The target is a HAD family phosphatase from Actinomyces: MERTSTPAIDAVILDWGNVLHRWQAHRAVEGRIDPAVWEEMTASGEFTRWNLRWDAGATREEVLDALAAEQPTRPDKVEVMRTYWDHFEDTLTEPIPGTAPLVRTLLDAGTGVYCLTNFNHLLWRHGQGRVPELARFDGIVVSGRERLVKPGARIYRLLLERYGLTAERTLFVDDSAANVAGARAVGLVTHHFTTAAALHEDLAARGLLPAALD

The starting binder is a 91-residue minibinder: DDDDDDEIIAAIEELAAKIMEKFDDDLLASIIVQIAADLILQYQQKHGKKLDADSIKKFFREFAEKLDPDDSPEAALQAIQEALKKFLESQ

Co-folded model of the target and the binder:
């Protein structure tokens, strides 16, 4: 039972999307939507804009109606967002390779493990059901339930307060640079997720996992 | 590599702080920060190169100063798209 050599970490917060499980947004629309309209909306930031409103707890209809009212000559964009929502499950393609064994080892060692995800609450059952380890987590914060999103400071503080965590003793793991930046701004220790192997090295260096996991 | 990622994250952190102070609407502020980060990273992935972090910080400072907190979400999105397009074309 060895504590880390530099900040003593006793809790880990994991993103769901592209950390625990792969989220590939285009899989909801490929074969159903003109690729040019999809490319326009992703390259412009419009997809991110509208999807983040869902992550903040908007209903299906609130986003679709708002987009239609804002851009009445672009029903094709409304159809992109409608198709994405209606086929959302297709975005959830596979577990991220290697993350599950790390998570199970943290849980078995008694490390506090939490999830903080930007996710619409009406769709969350699909994400929750794909990661069985979540049943063992010490807490799960879903942005849509809280009507707060990463990288805003309030959702990190909400998680820390709810579970009695100290920011400087808590490691936040997320693949999004914006979300990592938000976590750093509230004093969380951060790991910008790329691969399970890189996460394993970081956790081992902090004394949270052995160098060889088996 | 990891140092380069930390510098870009620090640039995004600086943007986030300025935007969150400027806008009362936390969701709009989060959208602006997320779009800015996404478009920078999409550019880097598409072109296979890392942008200079000091240039990104300068761009973010200038962009944040020009935003009007009374603008609609559509106007704010258009402003970031236009400014970022010009910035990226100059790279």
């Amino acid at each position: 039972m060895e504590r880390t050599s530099t900040p003593a970490i006793d809790a880990v917060i994991l993103d769901w999307g592209n950390v625990l499980h792969r989220w590939q947004a285009h899989r909801a629309v490929e074969g159903r939507i003109d690729p040019a309209v999809w490319e326009e909306m992703t390259a412009s930031g419009e997809f991110t804009r509208w999807n983040l409103r869902w992550d903040a707890g908007a209903t299906r209809e609130e986003v679709l109606d708002a987009l239609a009212a804002e851009q009445p000559t672009r029903p094709d964009k409304v159809e992109v967002m409608r198709t994405y929502w209606d086929h959302f499950e297709d975005t959830l393609t596979e577990p991220i390779p290697g993350t599950a064994p790390l998570v199970r080892t943290l849980l078995d060692a008694g490390t506090g493990v939490y999830c903080l995800t930007n996710f619409n609450h009406l769709l969350w059952r699909h994400g929750q059901g794909r990661v069985p380890e979540l049943a063992r987590f010490d807490g799960i914060v879903v942005s849509g339930r809280e009507r707060l999103v990463k990288p805003g400071a309030r959702i990190y503080r909400l998680l820390l307060e709810r579970y009695g965590l100290t920011a400087e003793r808590t490691l936040f793991v997320d693949d999004s640079a914006a979300n990592v930046a938000g976590a750093r701004a509230v004093g969380l220790v951060t790991h910008h997720f790329t691969t399970a192997a890189a996460l394993h090295e970081d956790l081992a260096a902090r004394g949270l996992l052995p160098a060889a996991l088996d | 590599d990891d140092d380069d990622d930390d510098e870009i994250i620090a640039a995004i952190e600086e943007l986030a702080a300025k935007i969150m102070e400027k806008f009362d609407d936390d969701l709009l502020a989060s959208i602006i920060v997320q779009i800015a980060a996404d478009l920078i990273l999409q550019y880097q992935q598409k072109h296979g190169k890392k942008l200079d972090a000091d240039s990104i910080k300068k761009f973010f400072r200038e962009f944040a100063e020009k935003l009007d907190p009374d603008d609609s979400p559509e106007a704010a999105l258009q402003a970031i798209q236009e400014a970022l397009k010009k910035f990226l074309e100059s790279q």

The site is mostly helical. Binder helix 1 lies against the target's Ala177, Val180, Ala181 and Arg184. Helix 2 runs past target Pro151 and Ala178 and along the stretch from Gly45 to Ala56, while helix 4 sits near target Ser44 and Glu70. All structures and binding outcomes here are computed, not measured.

Does the binder bind the target better with Asp6→Met? No, it is predicted to bind about the same. This helix 1 position only grazes target Arg184 with either side chain. Binder Glu13 picks up a salt bridge to that arginine, with no overall gain, and the parent sequence stays as it is.

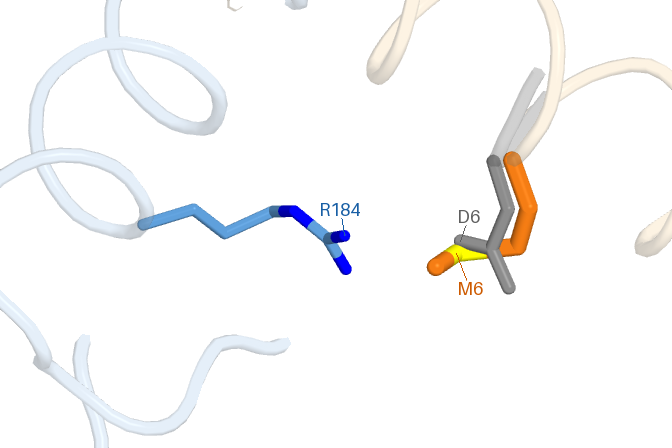
Asp6→Met beside target Arg184, with the old side chain in gray, the new one in orange and target residues in blue. Throughout, dashed lines are the polar contacts of just the one model drawn; some don't hold up in repeat predictions, and the text doesn't count them.

Should Glu74→Val be avoided? Not necessarily; it is predicted to be neutral. Glu74, on helix 4, rests against target Glu70, putting two negative charges close together. Valine keeps the contact and removes the like charge, but that repulsion apparently costs little. The parent keeps Glu74.

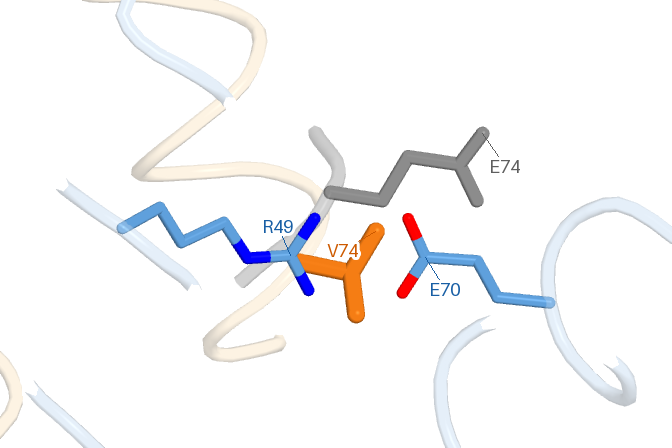
Glu74→Val with target Arg49 and Glu70.

Suppose Ile35→Val were introduced into the binder. What would happen to its binding? The model expects it to improve. Both residues pack from helix 2 against target Gly45 and Thr48, so the contacts alone don't explain the gain. Valine is one carbon smaller and may fit more comfortably against this part of the target helix. Val35 joins the parent sequence.

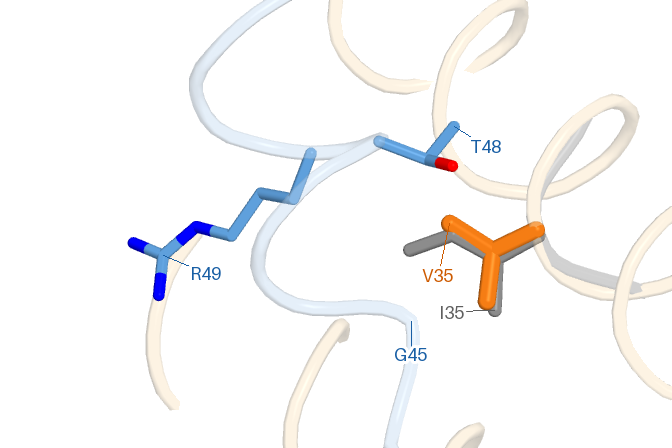
Ile35→Val with target Gly45, Thr48 and Arg49.

Does Leu39→Glu help, hurt or make no difference? It makes little difference to predicted binding. Leu39, on helix 2, brushes target Thr42 through Gly45, and glutamate makes similarly faint contact. Elsewhere, binder Leu77 gains packing on target Gly45, while binder Asp38 loses its hydrogen bond to target Thr48. Leucine stays.

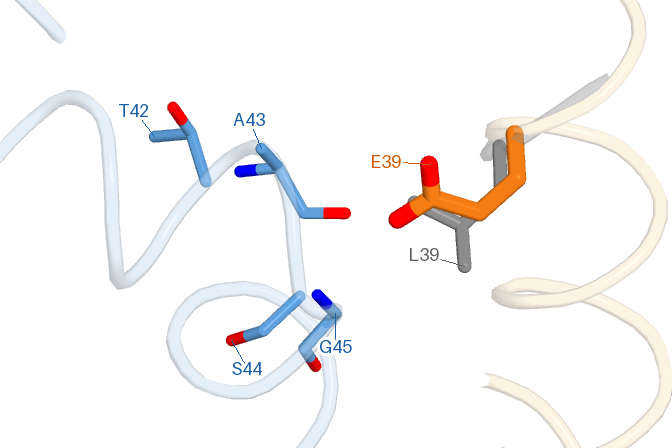
Leu39→Glu with target Thr42, Ala43, Ser44 and Gly45.

Is Glu13→Gln tolerated without loss of affinity? Yes, with predicted affinity essentially unchanged. Glutamine lies against target Ala181 and Arg184 just as the helix 1 glutamate does. The two have nearly the same shape, and the negative charge seems dispensable even beside an arginine. The parent retains Glu13.

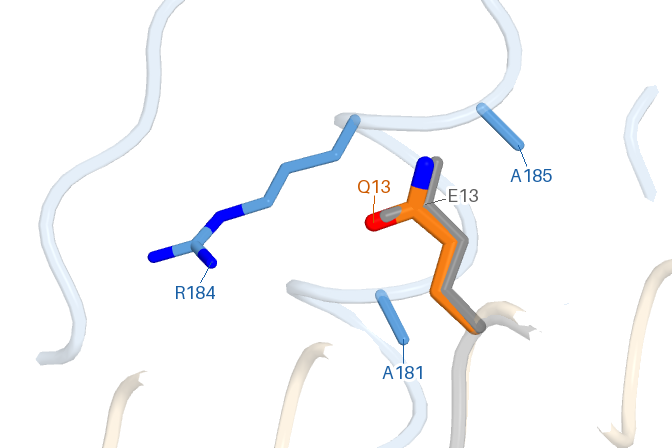
Glu13→Gln with target Ala181, Arg184 and Ala185.

Can Gln81→Leu be regarded as beneficial for engaging the target? No, it is predicted to be detrimental. In the parent, Gln81 reaches from helix 4 to hydrogen-bond with the backbone of target Ser44. Leucine has no polar group to offer and hardly reaches the serine. Other contacts shift in both directions, but the missing bond is the likeliest cause, and Gln81 is kept.

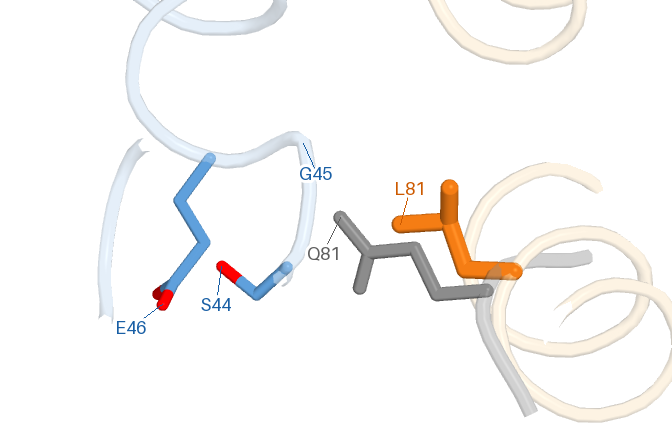
Gln81→Leu with target Ser44, Gly45 and Glu46.

Does the binder bind better with Val35→Ser? No, its predicted binding is worse. Valine packs against target Gly45 and Thr48, whereas the smaller, polar serine only skims Gly45. Taken with the isoleucine result, this suggests a spot that wants a nonpolar side chain of just the right size. Val35 remains.

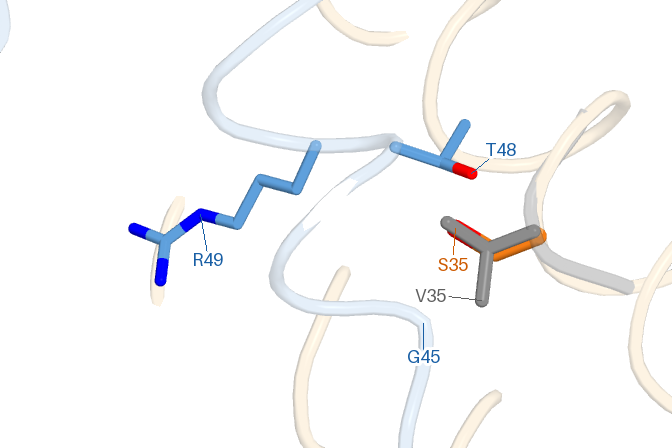
Val35→Ser with target Gly45, Thr48 and Arg49.

Should Val33→Ile be avoided? Not necessarily; the prediction hardly moves. Either side chain sits on the ring of target Pro151, a natural partner for a nonpolar residue on helix 2. Binder Leu77 gains a contact with target Gly45, but the extra carbon brings no clear benefit, so Val33 stays.

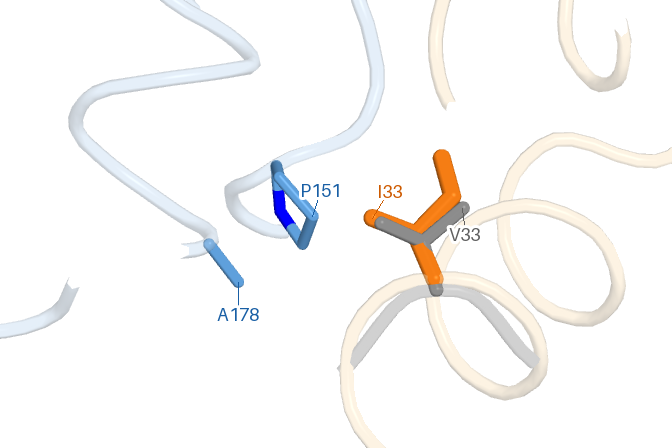
Val33→Ile with target Pro151 and Ala178.

Suppose Glu13→Arg were introduced. What would happen to binding? Very little, according to the model. Arginine keeps the contact with target Ala181 but gives up the one with Arg184, which now shares its charge. Helix 1 also loses packing on target His192 and Ala177, while helix 2 gains some on Val149 and Arg49. These shifts may cancel, and the parent is unchanged.

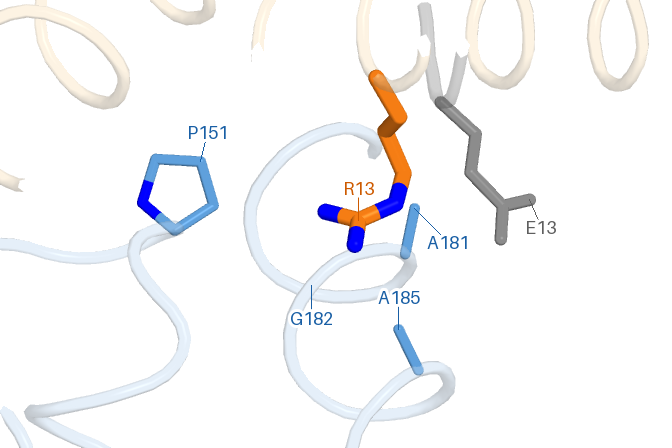
Glu13→Arg, with the old binder laid onto the new pose, near target Pro151, Ala181, Gly182 and Ala185.

How does Lys50→Ala rate: helpful, harmful or neutral? Neutral, by prediction. Position 50 lies in a binder loop, and neither lysine nor alanine makes lasting contact with the target, so there is little at the interface to gain or lose. The parent keeps its lysine.

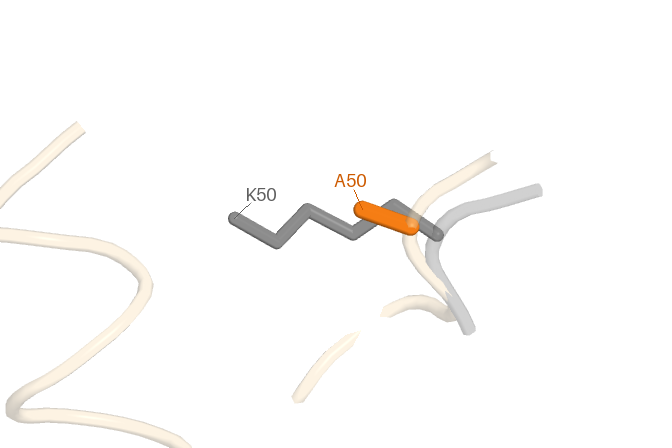
Lys50→Ala, with no target residue close enough to be drawn.

Is Glu13→Phe tolerated without loss of affinity? Yes, computed affinity stays about level. The aromatic ring leaves target Arg184 and settles against Pro151, Ala181 and Gly182. As with arginine, binder Ile9 loses target His192 and binder Ile12 loses target Ala177, which may offset the new packing. Acidic, amide, basic and aromatic residues all fare alike here, and Glu13 is retained.

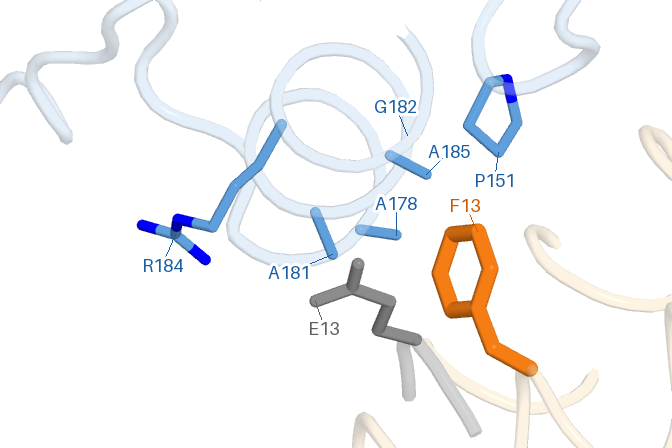
Glu13→Phe with target Pro151, Ala178, Ala181, Gly182, Arg184 and Ala185.

Can Ala37→Lys be regarded as beneficial? No, predicted binding is far worse. Ala37, on helix 2, lightly touches target Ala178. Lysine makes only glancing contact with target Ser176 and Ala177, while binder Leu27 and Glu74 lose their packing on target Arg53 and Glu70, respectively. A long, charged side chain probably has no room here and disturbs how the whole binder sits. Ala37 stays.

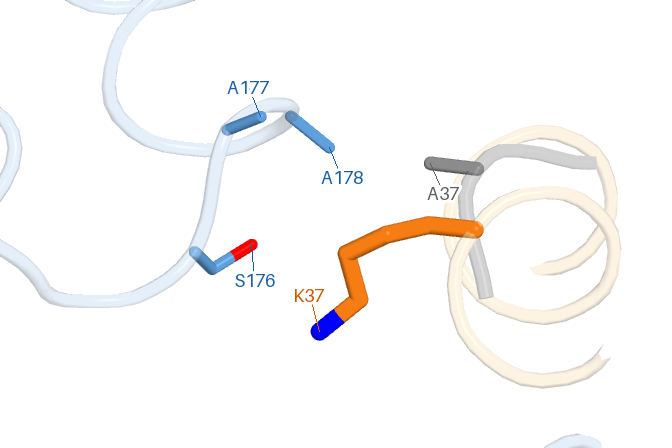
Ala37→Lys with target Ser176, Ala177 and Ala178.

Does the binder bind better with Ile12→Leu? Yes, it is predicted to. Ile12, on helix 1, packs against target Ala177, Ala178 and Ala181, while leucine keeps only Ala177, so the local contacts don't account for the gain.

On helix 2, however, Asp26, Val35 and Leu39 gain packing on target Gly152, Arg49 and Gly45, respectively. Binder Leu27 loses target Arg53, and binder Glu74 parts from the like-charged target Glu70. Moving the side chain's branch point away from the backbone may let the helices settle into a better fit. Leu12 joins Val35 in the parent sequence.

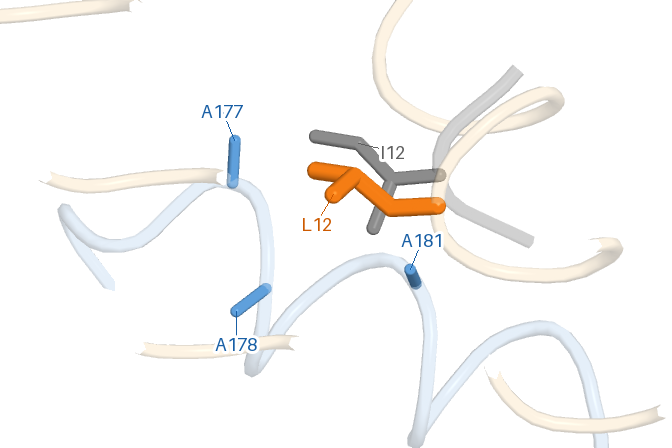
Ile12→Leu with target Ala177, Ala178 and Ala181.

Should Gln78→Arg be avoided? Not necessarily; it comes out neutral in the prediction. Gln78, on helix 4, hydrogen-bonds to target Glu70. Arginine turns this into a salt bridge but also brings a positive charge close to target Arg49, so attraction and repulsion plausibly balance. Gln78 is kept.

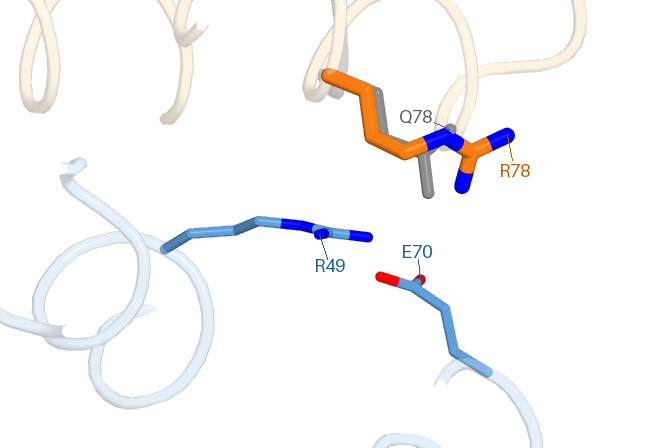
Gln78→Arg with target Arg49 and Glu70.

Suppose Gln42→Phe were introduced. What would happen to binding? The model expects hardly any change. Binder Gln42, on helix 2, hydrogen-bonds to the backbone of target Thr42. Phenylalanine merely brushes that threonine, and binder Ala37 loses its packing on target Ala178. This backbone bond seems to matter less than the one from Gln81, though the contacts don't show why. The parent keeps Gln42.

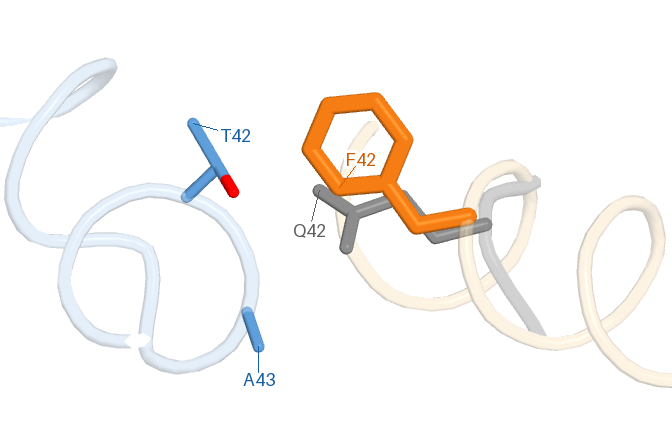
Gln42→Phe with target Thr42 and Ala43.

The best design overall carries Ile12→Leu and Ile35→Val. It is predicted to bind better than the starting binder, and its interface is modelled with confidence.

Its sequence is: DDDDDDEIIAALEELAAKIMEKFDDDLLASIIVQVAADLILQYQQKHGKKLDADSIKKFFREFAEKLDPDDSPEAALQAIQEALKKFLESQ

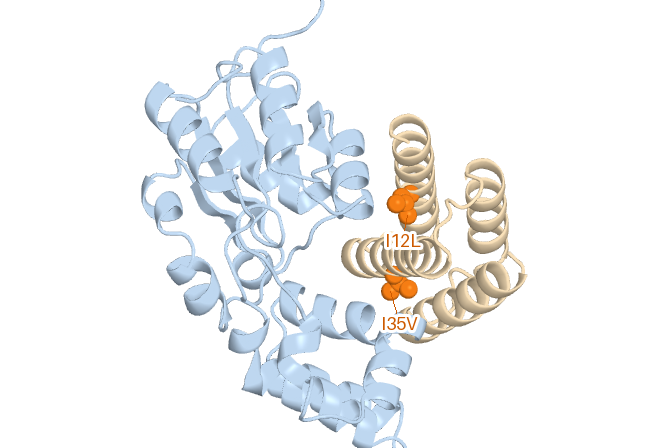
The final complex, with the target in pale blue, the binder in pale orange and the side chains that differ from the start as orange spheres.

So what does this target want? The predictions favor nonpolar side chains closely matched in size and shape to its surface. That means valine at binder position 35 against target Thr48 and Arg49, leucine at 12 against target Ala177, and a small alanine at 37 facing target Ala178. Valine or isoleucine serves at 33, on target Pro151. The predictions also favor glutamine at 81, where it can bond to the backbone of target Ser44.

Other binder residues help form the modelled interface but were never varied. Ile9 and Ile31 supply packing, Asp26, Ser30 and Gln34 hydrogen-bond to the backbone of the target loop around Pro151, and Asp38 bonds to target Thr48.

The mutations to avoid, on these predictions, are lysine at 37 above all, then serine at 35 and leucine at 81. Binder positions 6, 13, 39, 42, 50, 74 and 78 accept the substitutions tried, but neither adding a salt bridge nor removing a like charge is enough there to improve predicted binding.